# Fitting a nanobody to an ABM domain protein

How do you grip a surface that is both greasy and charged? The site on this ABM domain-containing protein from Alteromonadales, mostly helical with a few strand residues, mixes leucine, phenylalanine and valine with acidic and basic side chains. A binder has to cover the nonpolar parts while compensating any polar group it cuts off from water.

Target sequence: MIEFSVLLYAKEGRSEALAEALLPLVKESQKEDGAIMYDLHASETELFIITEKWLNQEALDKHEATPHFLSFQAAAEKLVDKVVRLPKVVL

Starting nanobody (VHH): EVQLVESGGGLVQPGRSLTLSCAASGFTIDSYIMGWYRQAPGKQRELVAAINKGGSYLADSVKGRFTISRDNAKNSIYLQMNSLRPEDTALYYCAALDTLDYERYWGQGTQVTVSS

Here is the predicted structure of the unmutated complex.
């Protein structure tokens, strides 16, 4: 199991555009084999969080070669100011 | 210290082929998403192809004509461009994306011109 969260901070004035770009990414990612969890959380500000759980490294590698992932990454260059990836802490 | 060096661009006639190469240094490509982007004059840069361990992607505009591959021993990726059209004319950039820290690296580009 591979679990992490991705924090995405929209560029100034681009929060709505980022939210729109994230919808197809999340929708298609939830359909992937090996996607155990792929959930979007929005704040009232520029912060969006995706919580992810993947069956294994192979599933995550396949996700990162999908058209929905790569299309989002191309759009993100003009929409996203900062990205932080946080691993899940096992307690 | 990270470098991406593209080569193989040039002037070709429509219907001909070119192979673009991208040699990477300062990191190993097998742990990155490697890609080819292109930018035509007056247009935004667009993704053409990408490859990682999990598979590959080709834009709809180039499917059936272009192929992306990698050679881990040479730390390089390639774009085989067949049946070239004038609309493929662009500056082609190699790119690497590390999804652990979301750092993105770009080459300086190689020009492809398809003209009679």
């Amino acid at each position: 199991m591979i679990e992490f969260s991705v924090l995405l901070y929209a560029k100034e004035g681009r929060s709505e555009a980022l939210a729109e770009a994230l919808l197809p990414l999340v929708k298609e990612s939830q359909k992937e084999d090996g996607a155990i969890m792929y959930d979007l959380h929005a704040s009232e500000t520029e912060l969006f969080i995706i919580t992810e759980k993947w069956l294994n490294q192979e599933a995550l590698d396949k996700h990162e070669a999908t058209p929905h992932f790569l299309s989002f990454q191309a759009a993100a260059e003009k929409l996203v100011d900062k990205v932080v990836r946080l691993p899940k802490v096992v307690l | 210290e990270v470098q991406l060096v593209e080569s193989g661009g040039g002037l070709v006639q429509p219907g001909r082929s070119l192979t673009l190469s991208c040699a990477a240094s300062g990191f190993t490509i097998d742990s990155y998403i490697m890609g080819w982007y292109r930018q035509a004059p007056g247009k935004q840069r667009e993704l053409v192809a990408a490859i990682n361990k999990g598979g590959s992607y080709l834009a709809d505009s180039v499917k059936g004509r272009f192929t992306i591959s990698r050679d881990n021993a040479k730390n390089s990726i390639y774009l085989q461009m067949n049946s070239l059209r004038p609309e493929d004319t662009a500056l082609y950039y190699c790119a690497a994306l590390d999804t652990l820290d979301y750092e993105r690296y770009w080459g300086q580009g190689t020009q492809v011109t398809v003209s009679s």

Structures and binding changes alike come from a predictive model and its scoring of the interface, not from experiments. Each candidate mutates the working design, the best-ranked sequence so far, and is compared with it. Residues are numbered sequentially along each chain, without an antibody numbering scheme.

## Around target Asp61 and Val83

What does K53R do in CDR2, where the binder's Lys53 rests against target Asp61?

Prediction: Affinity is higher, and K53R joins the working design. Arg53 keeps the contact and adds a salt bridge to Asp61, probably because its broad guanidinium group reaches the carboxylate more readily than lysine's amine.

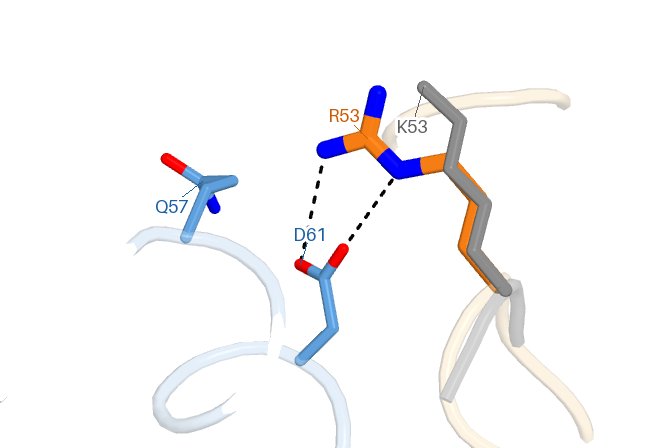
K53R beside target Gln57 and Asp61, with the old side chain gray, the new one orange and target residues blue. Each close-up shows one of several predicted models, with close polar atoms joined by dashes; the text counts only contacts that most of the models share.

And D101T in CDR3, where the binder's Asp101 only grazes target Val83?

Prediction: The mutation is neutral and is not kept. Threonine makes the same glancing contact, suggesting that neither side chain contributes much.

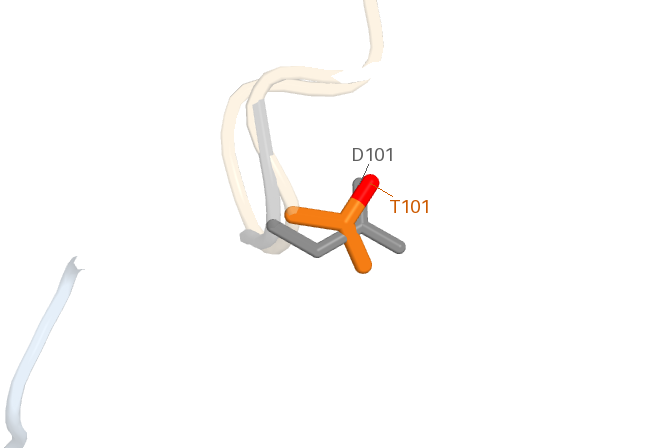
D101T, with no target residue near enough to draw.

## The helical face

The binder's Ile33, in CDR1, lies against target Glu64 and Phe69. How does I33R fare?

Prediction: This candidate is expected to be a much weaker binder, and the model cannot place it with confidence. Although arginine could in principle pair with the glutamate, a long, charged side chain probably fits poorly where isoleucine covers an aromatic ring.

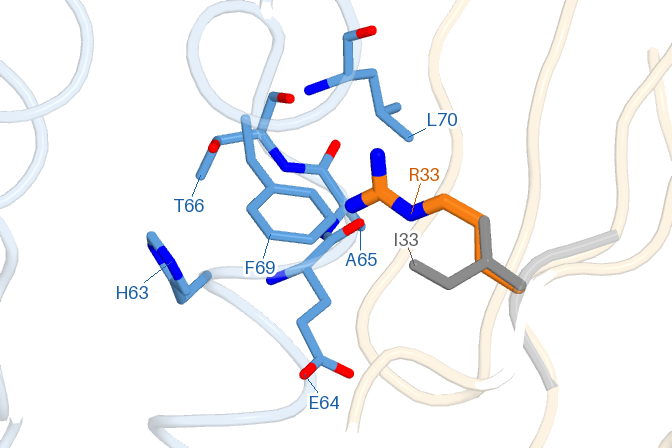
I33R overlaid on the earlier design's pose, with target residues including Glu64, Phe69 and Leu70.

What about G54K in CDR2, where the binder's Gly54 just brushes target Asp61 and Lys62?

Prediction: Affinity is far lower, and no reliable binding arrangement emerges. Lysine may be too long for this spot, and its charge could also repel Lys62.

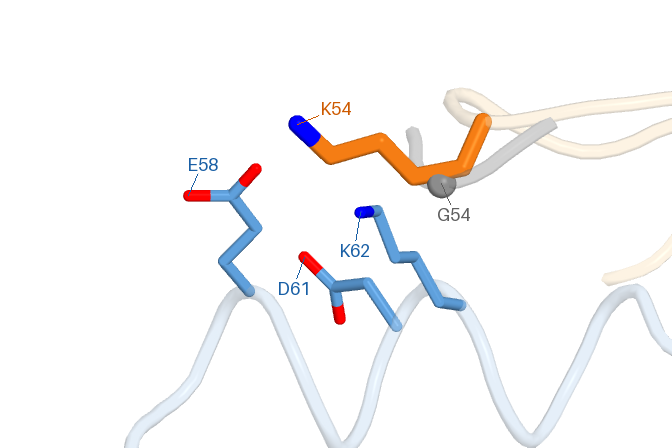
G54K near target Glu58, Asp61 and Lys62.

In CDR3, the binder's Arg104 hydrogen-bonds to both the backbone and side chain of target Gln73. What follows from R104I?

Prediction: The mutation is strongly deleterious, leaving the nanobody's placement uncertain. Isoleucine's side chain can form neither bond, which is the likely cost.

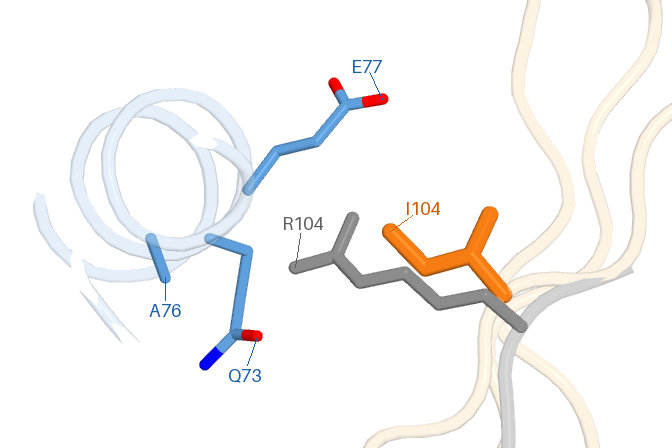
R104I superimposed on the earlier design's pose, beside target Gln73, Ala76 and Glu77.

How does Y57I compare, given that the binder's Tyr57, in CDR2, leans on target Pro67 and Leu70?

Prediction: It is far inferior by the score. Ile57 touches the same residues, so the contacts alone do not explain the drop. Perhaps a flat ring covers proline better than a branched chain does.

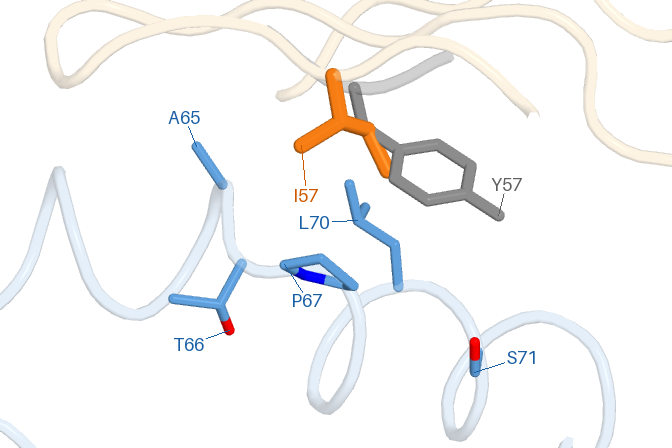
Y57I among target residues including Pro67 and Leu70.

What if R104Y puts tyrosine in place of the arginine that bonds to target Gln73?

Prediction: Affinity is much lower. Tyr104 scarcely reaches Gln73, and the binder's Thr99 loses contact with target Phe69. Tyrosine can donate a hydrogen bond, but its rigid ring apparently cannot reproduce arginine's geometry.

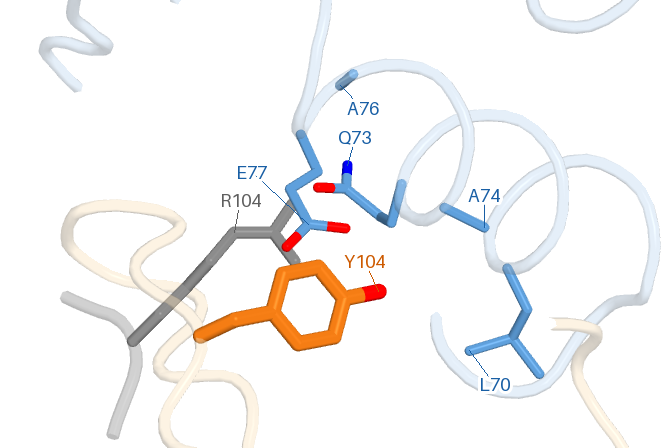
R104Y with target Gln73 and neighbors including Leu70 and Glu77.

The binder's Asn52, in CDR2, hydrogen-bonds to the backbone of target Asp61. What does N52P change?

Prediction: A far weaker binder is expected. Pro52 sits against target Ala65, without the hydrogen bond. The binder's Ile33, Ala50 and Arg53 lose their packing against target Phe69, Leu70 and Asp61, respectively. Meanwhile its Tyr37 bonds to the backbone of target Leu70, and its Leu97 and Tyr102 meet target Phe69 and Gln73. Proline, which lacks a donor and restricts the backbone, seems to shift the whole fit.

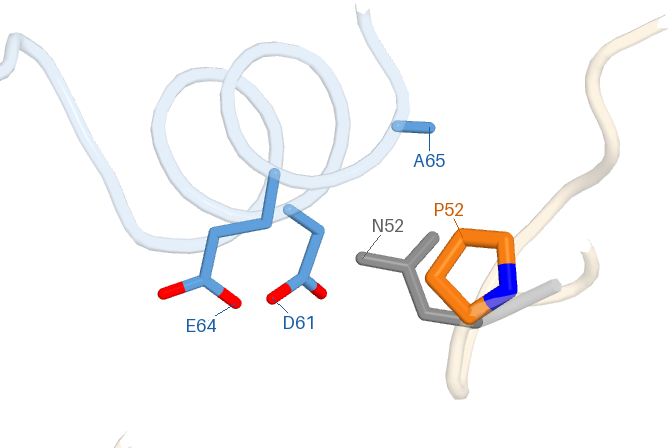
N52P beside target Asp61, Glu64 and Ala65.

## The strands and the acidic stretch of helix

In CDR3, the binder's Tyr102 covers the target's strand residues Val6 and Val83. What is the effect of Y102D?

Prediction: It is severely deleterious, and the model settles on no trustworthy complex. A short, charged aspartate is presumably a poor partner for two valines.

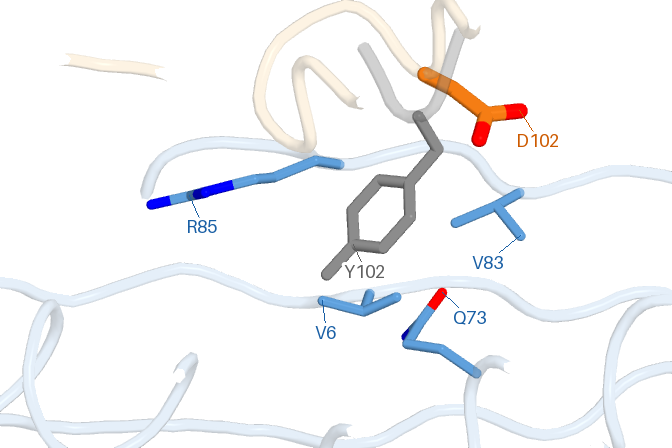
Y102D with target Val6, Gln73, Val83 and Arg85.

How does G54E do, replacing the glycine that skims target Asp61 and Lys62?

Prediction: Affinity is lower. Glu54 presses against both residues but brings its negative charge near target Glu58 and Asp61, while the binder's Thr99 loses its hydrogen bond to target Glu64 and its contact with Phe69. Bulk and repulsion may together nudge the nanobody out of position.

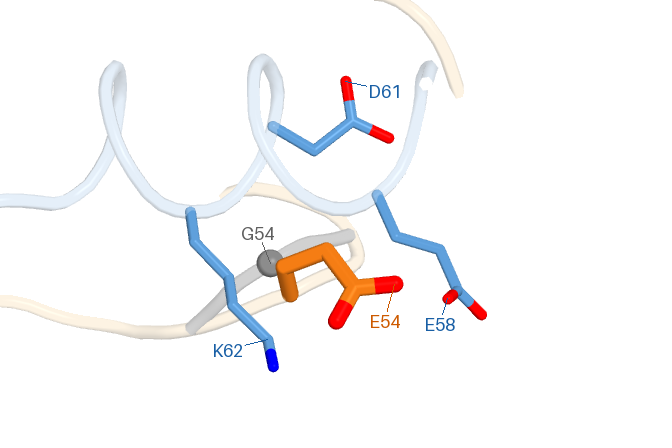
G54E near target Glu58, Asp61 and Lys62.

What happens when R104G removes the side chain that hydrogen-bonds to target Gln73?

Prediction: The candidate is far inferior by the score and has no dependable docking position. With isoleucine, tyrosine and glycine all costly here, the common cause is probably the loss of arginine's bonds.

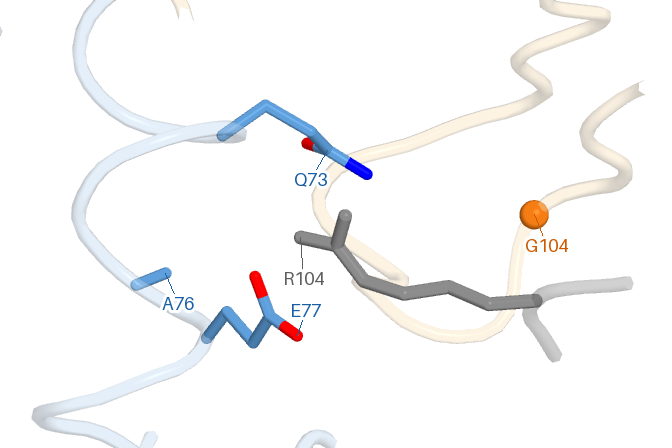
R104G beside target Gln73, Ala76 and Glu77.

The binder's Thr99, in CDR3, nestles against target Glu64 and Phe69, hydrogen-bonds to Glu64, and bonds through its backbone to target Arg85. What does T99I do?

Prediction: Binding is expected to be much weaker. Ile99 still touches Glu64 but loses the other interactions, while the binder's Tyr102 gains contact with target Gln73. Isoleucine shares threonine's branching, so the missing hydroxyl or the extra bulk is the likely problem.

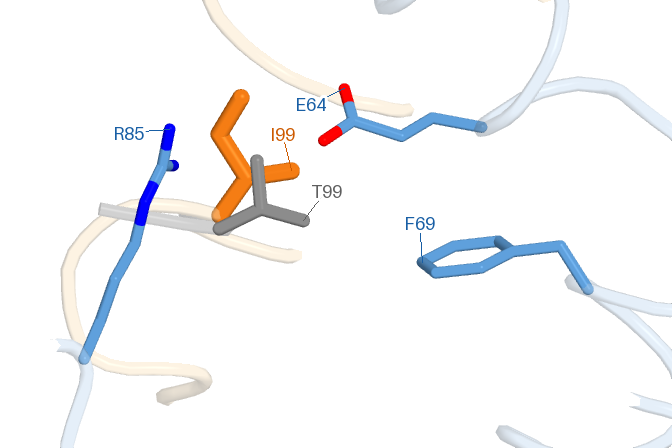
T99I with target Glu64, Phe69 and Arg85.

And G54A, which adds a methyl group to the glycine lightly touching target Asp61 and Lys62?

Prediction: The mutation is beneficial and joins K53R in the working design. Ala54 settles against both residues. Set beside lysine and glutamate, this suggests room for a small, uncharged side chain.

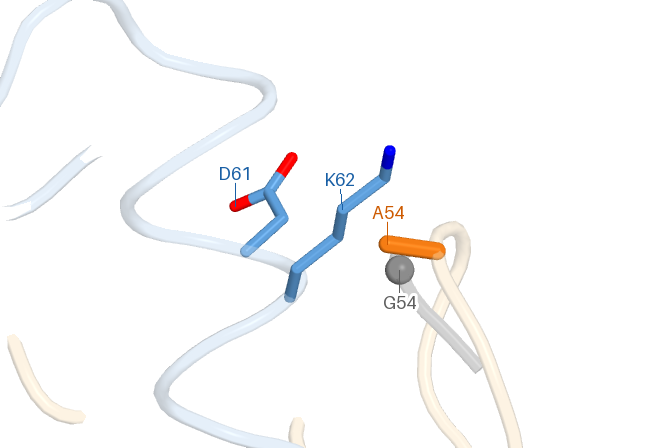
G54A beside target Asp61 and Lys62.

What comes of T99F, swapping in an aromatic ring for the threonine that engages target Glu64, Phe69 and Arg85?

Prediction: Affinity is far lower, and the bound geometry is uncertain. Like isoleucine, phenylalanine is larger than threonine and has no hydroxyl, supporting the idea of a tight, polar niche.

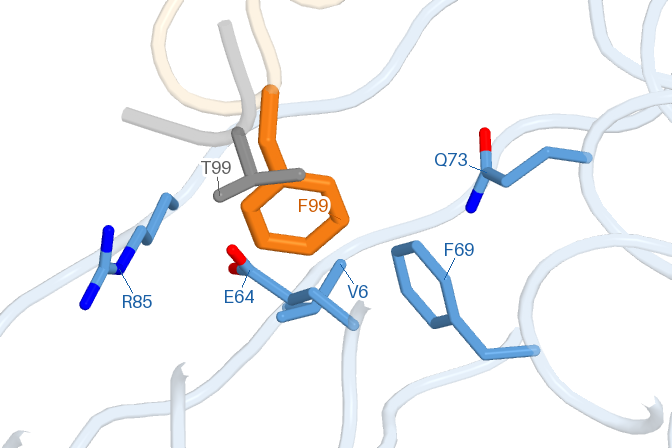
T99F among target residues including Glu64, Phe69 and Arg85.

## In and around the contact loops

The binder's Tyr32, in CDR1, makes no consistent contact with the target. Does Y32V matter?

Prediction: The candidate is superior by the score, and Y32V is carried forward. Val32 has no lasting target contact either, so the contacts leave the gain unexplained. An indirect effect on the binder's neighboring Ile33 is one possibility.

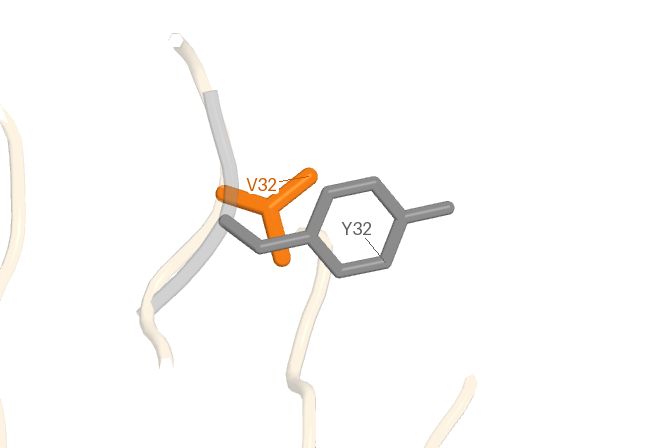
Y32V, with no target residue close enough to show.

What does R53Y do to the binder's Arg53, which forms a salt bridge with target Asp61?

Prediction: The mutation is strongly deleterious. Tyr53 makes only faint contact with Asp61. Lysine and arginine both sit against this aspartate, so a flexible, positive side chain appears to suit it.

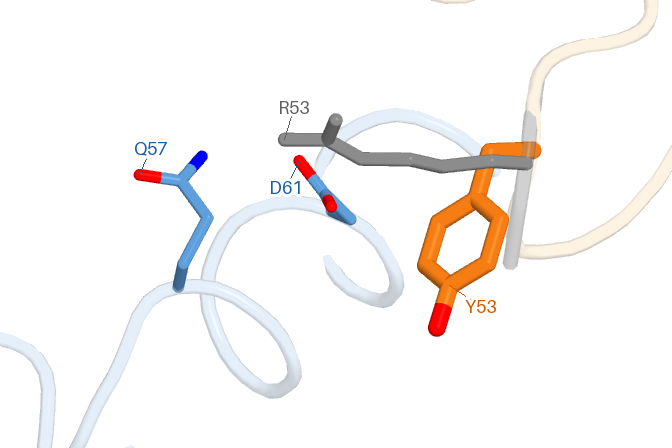
R53Y beside target Gln57 and Asp61.

How does L100Y fare in CDR3, where the binder's Leu100 hardly meets target Arg85?

Prediction: It is expected to be a weaker binder, so leucine stays. Tyr100 touches Arg85 just as lightly, and the contacts offer no clear reason for the loss.

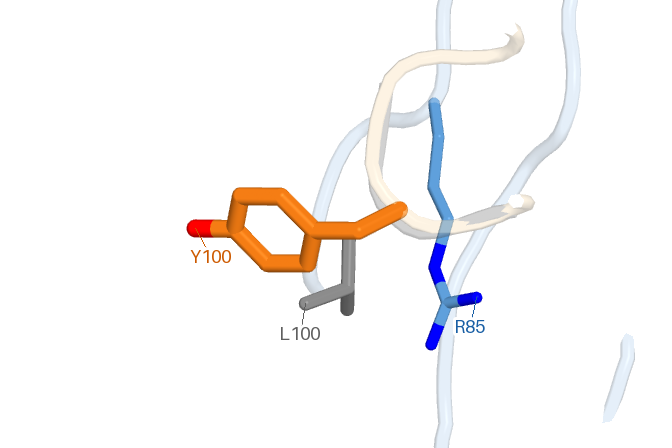
L100Y near target Arg85.

## What this target wants

The best design overall is Y32V+K53R+G54A, with a predicted affinity far higher than the start's and a confidently modelled interface.

Final sequence: EVQLVESGGGLVQPGRSLTLSCAASGFTIDSVIMGWYRQAPGKQRELVAAINRAGSYLADSVKGRFTISRDNAKNSIYLQMNSLRPEDTALYYCAALDTLDYERYWGQGTQVTVSS

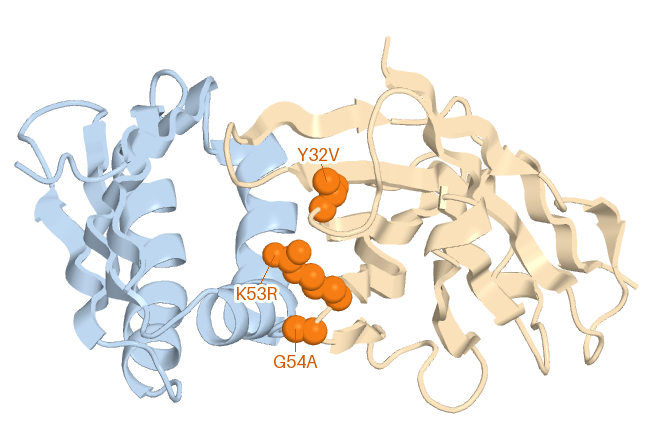
The final complex, with the target pale blue, the binder pale orange and the side chains of Y32V+K53R+G54A as orange spheres.

The predictions favor nonpolar cover for the target's greasy residues. The binder's Ile33 covers target Phe69, its Leu47, Ala50 and Tyr57 gather around target Leu70, and its Tyr102 lies across target Val6, Val83 and Arg85. Tyrosine is preferred over isoleucine at binder position 57 and over aspartate at 102.

They also favor well-placed polar partners: binder Asn52 for the backbone of target Asp61, Arg53 for that residue's charge, a compact Thr99 for target Glu64 and Arg85, and Arg104 for target Gln73. In the final model, the binder's framework Gln44 hydrogen-bonds to target Lys78 and its Arg45 forms a salt bridge with target Glu77, though no candidate tests either.

Small alanine is the best residue tried at binder position 54. Valine at 32 and leucine at 100 outrank tyrosine for unclear reasons, while 101 accepts aspartate or threonine. The predictions argue against charge at 33 or 102, proline at 52, long charged side chains at 54, larger hydrophobic ones at 99, and giving up arginine at 53 or 104.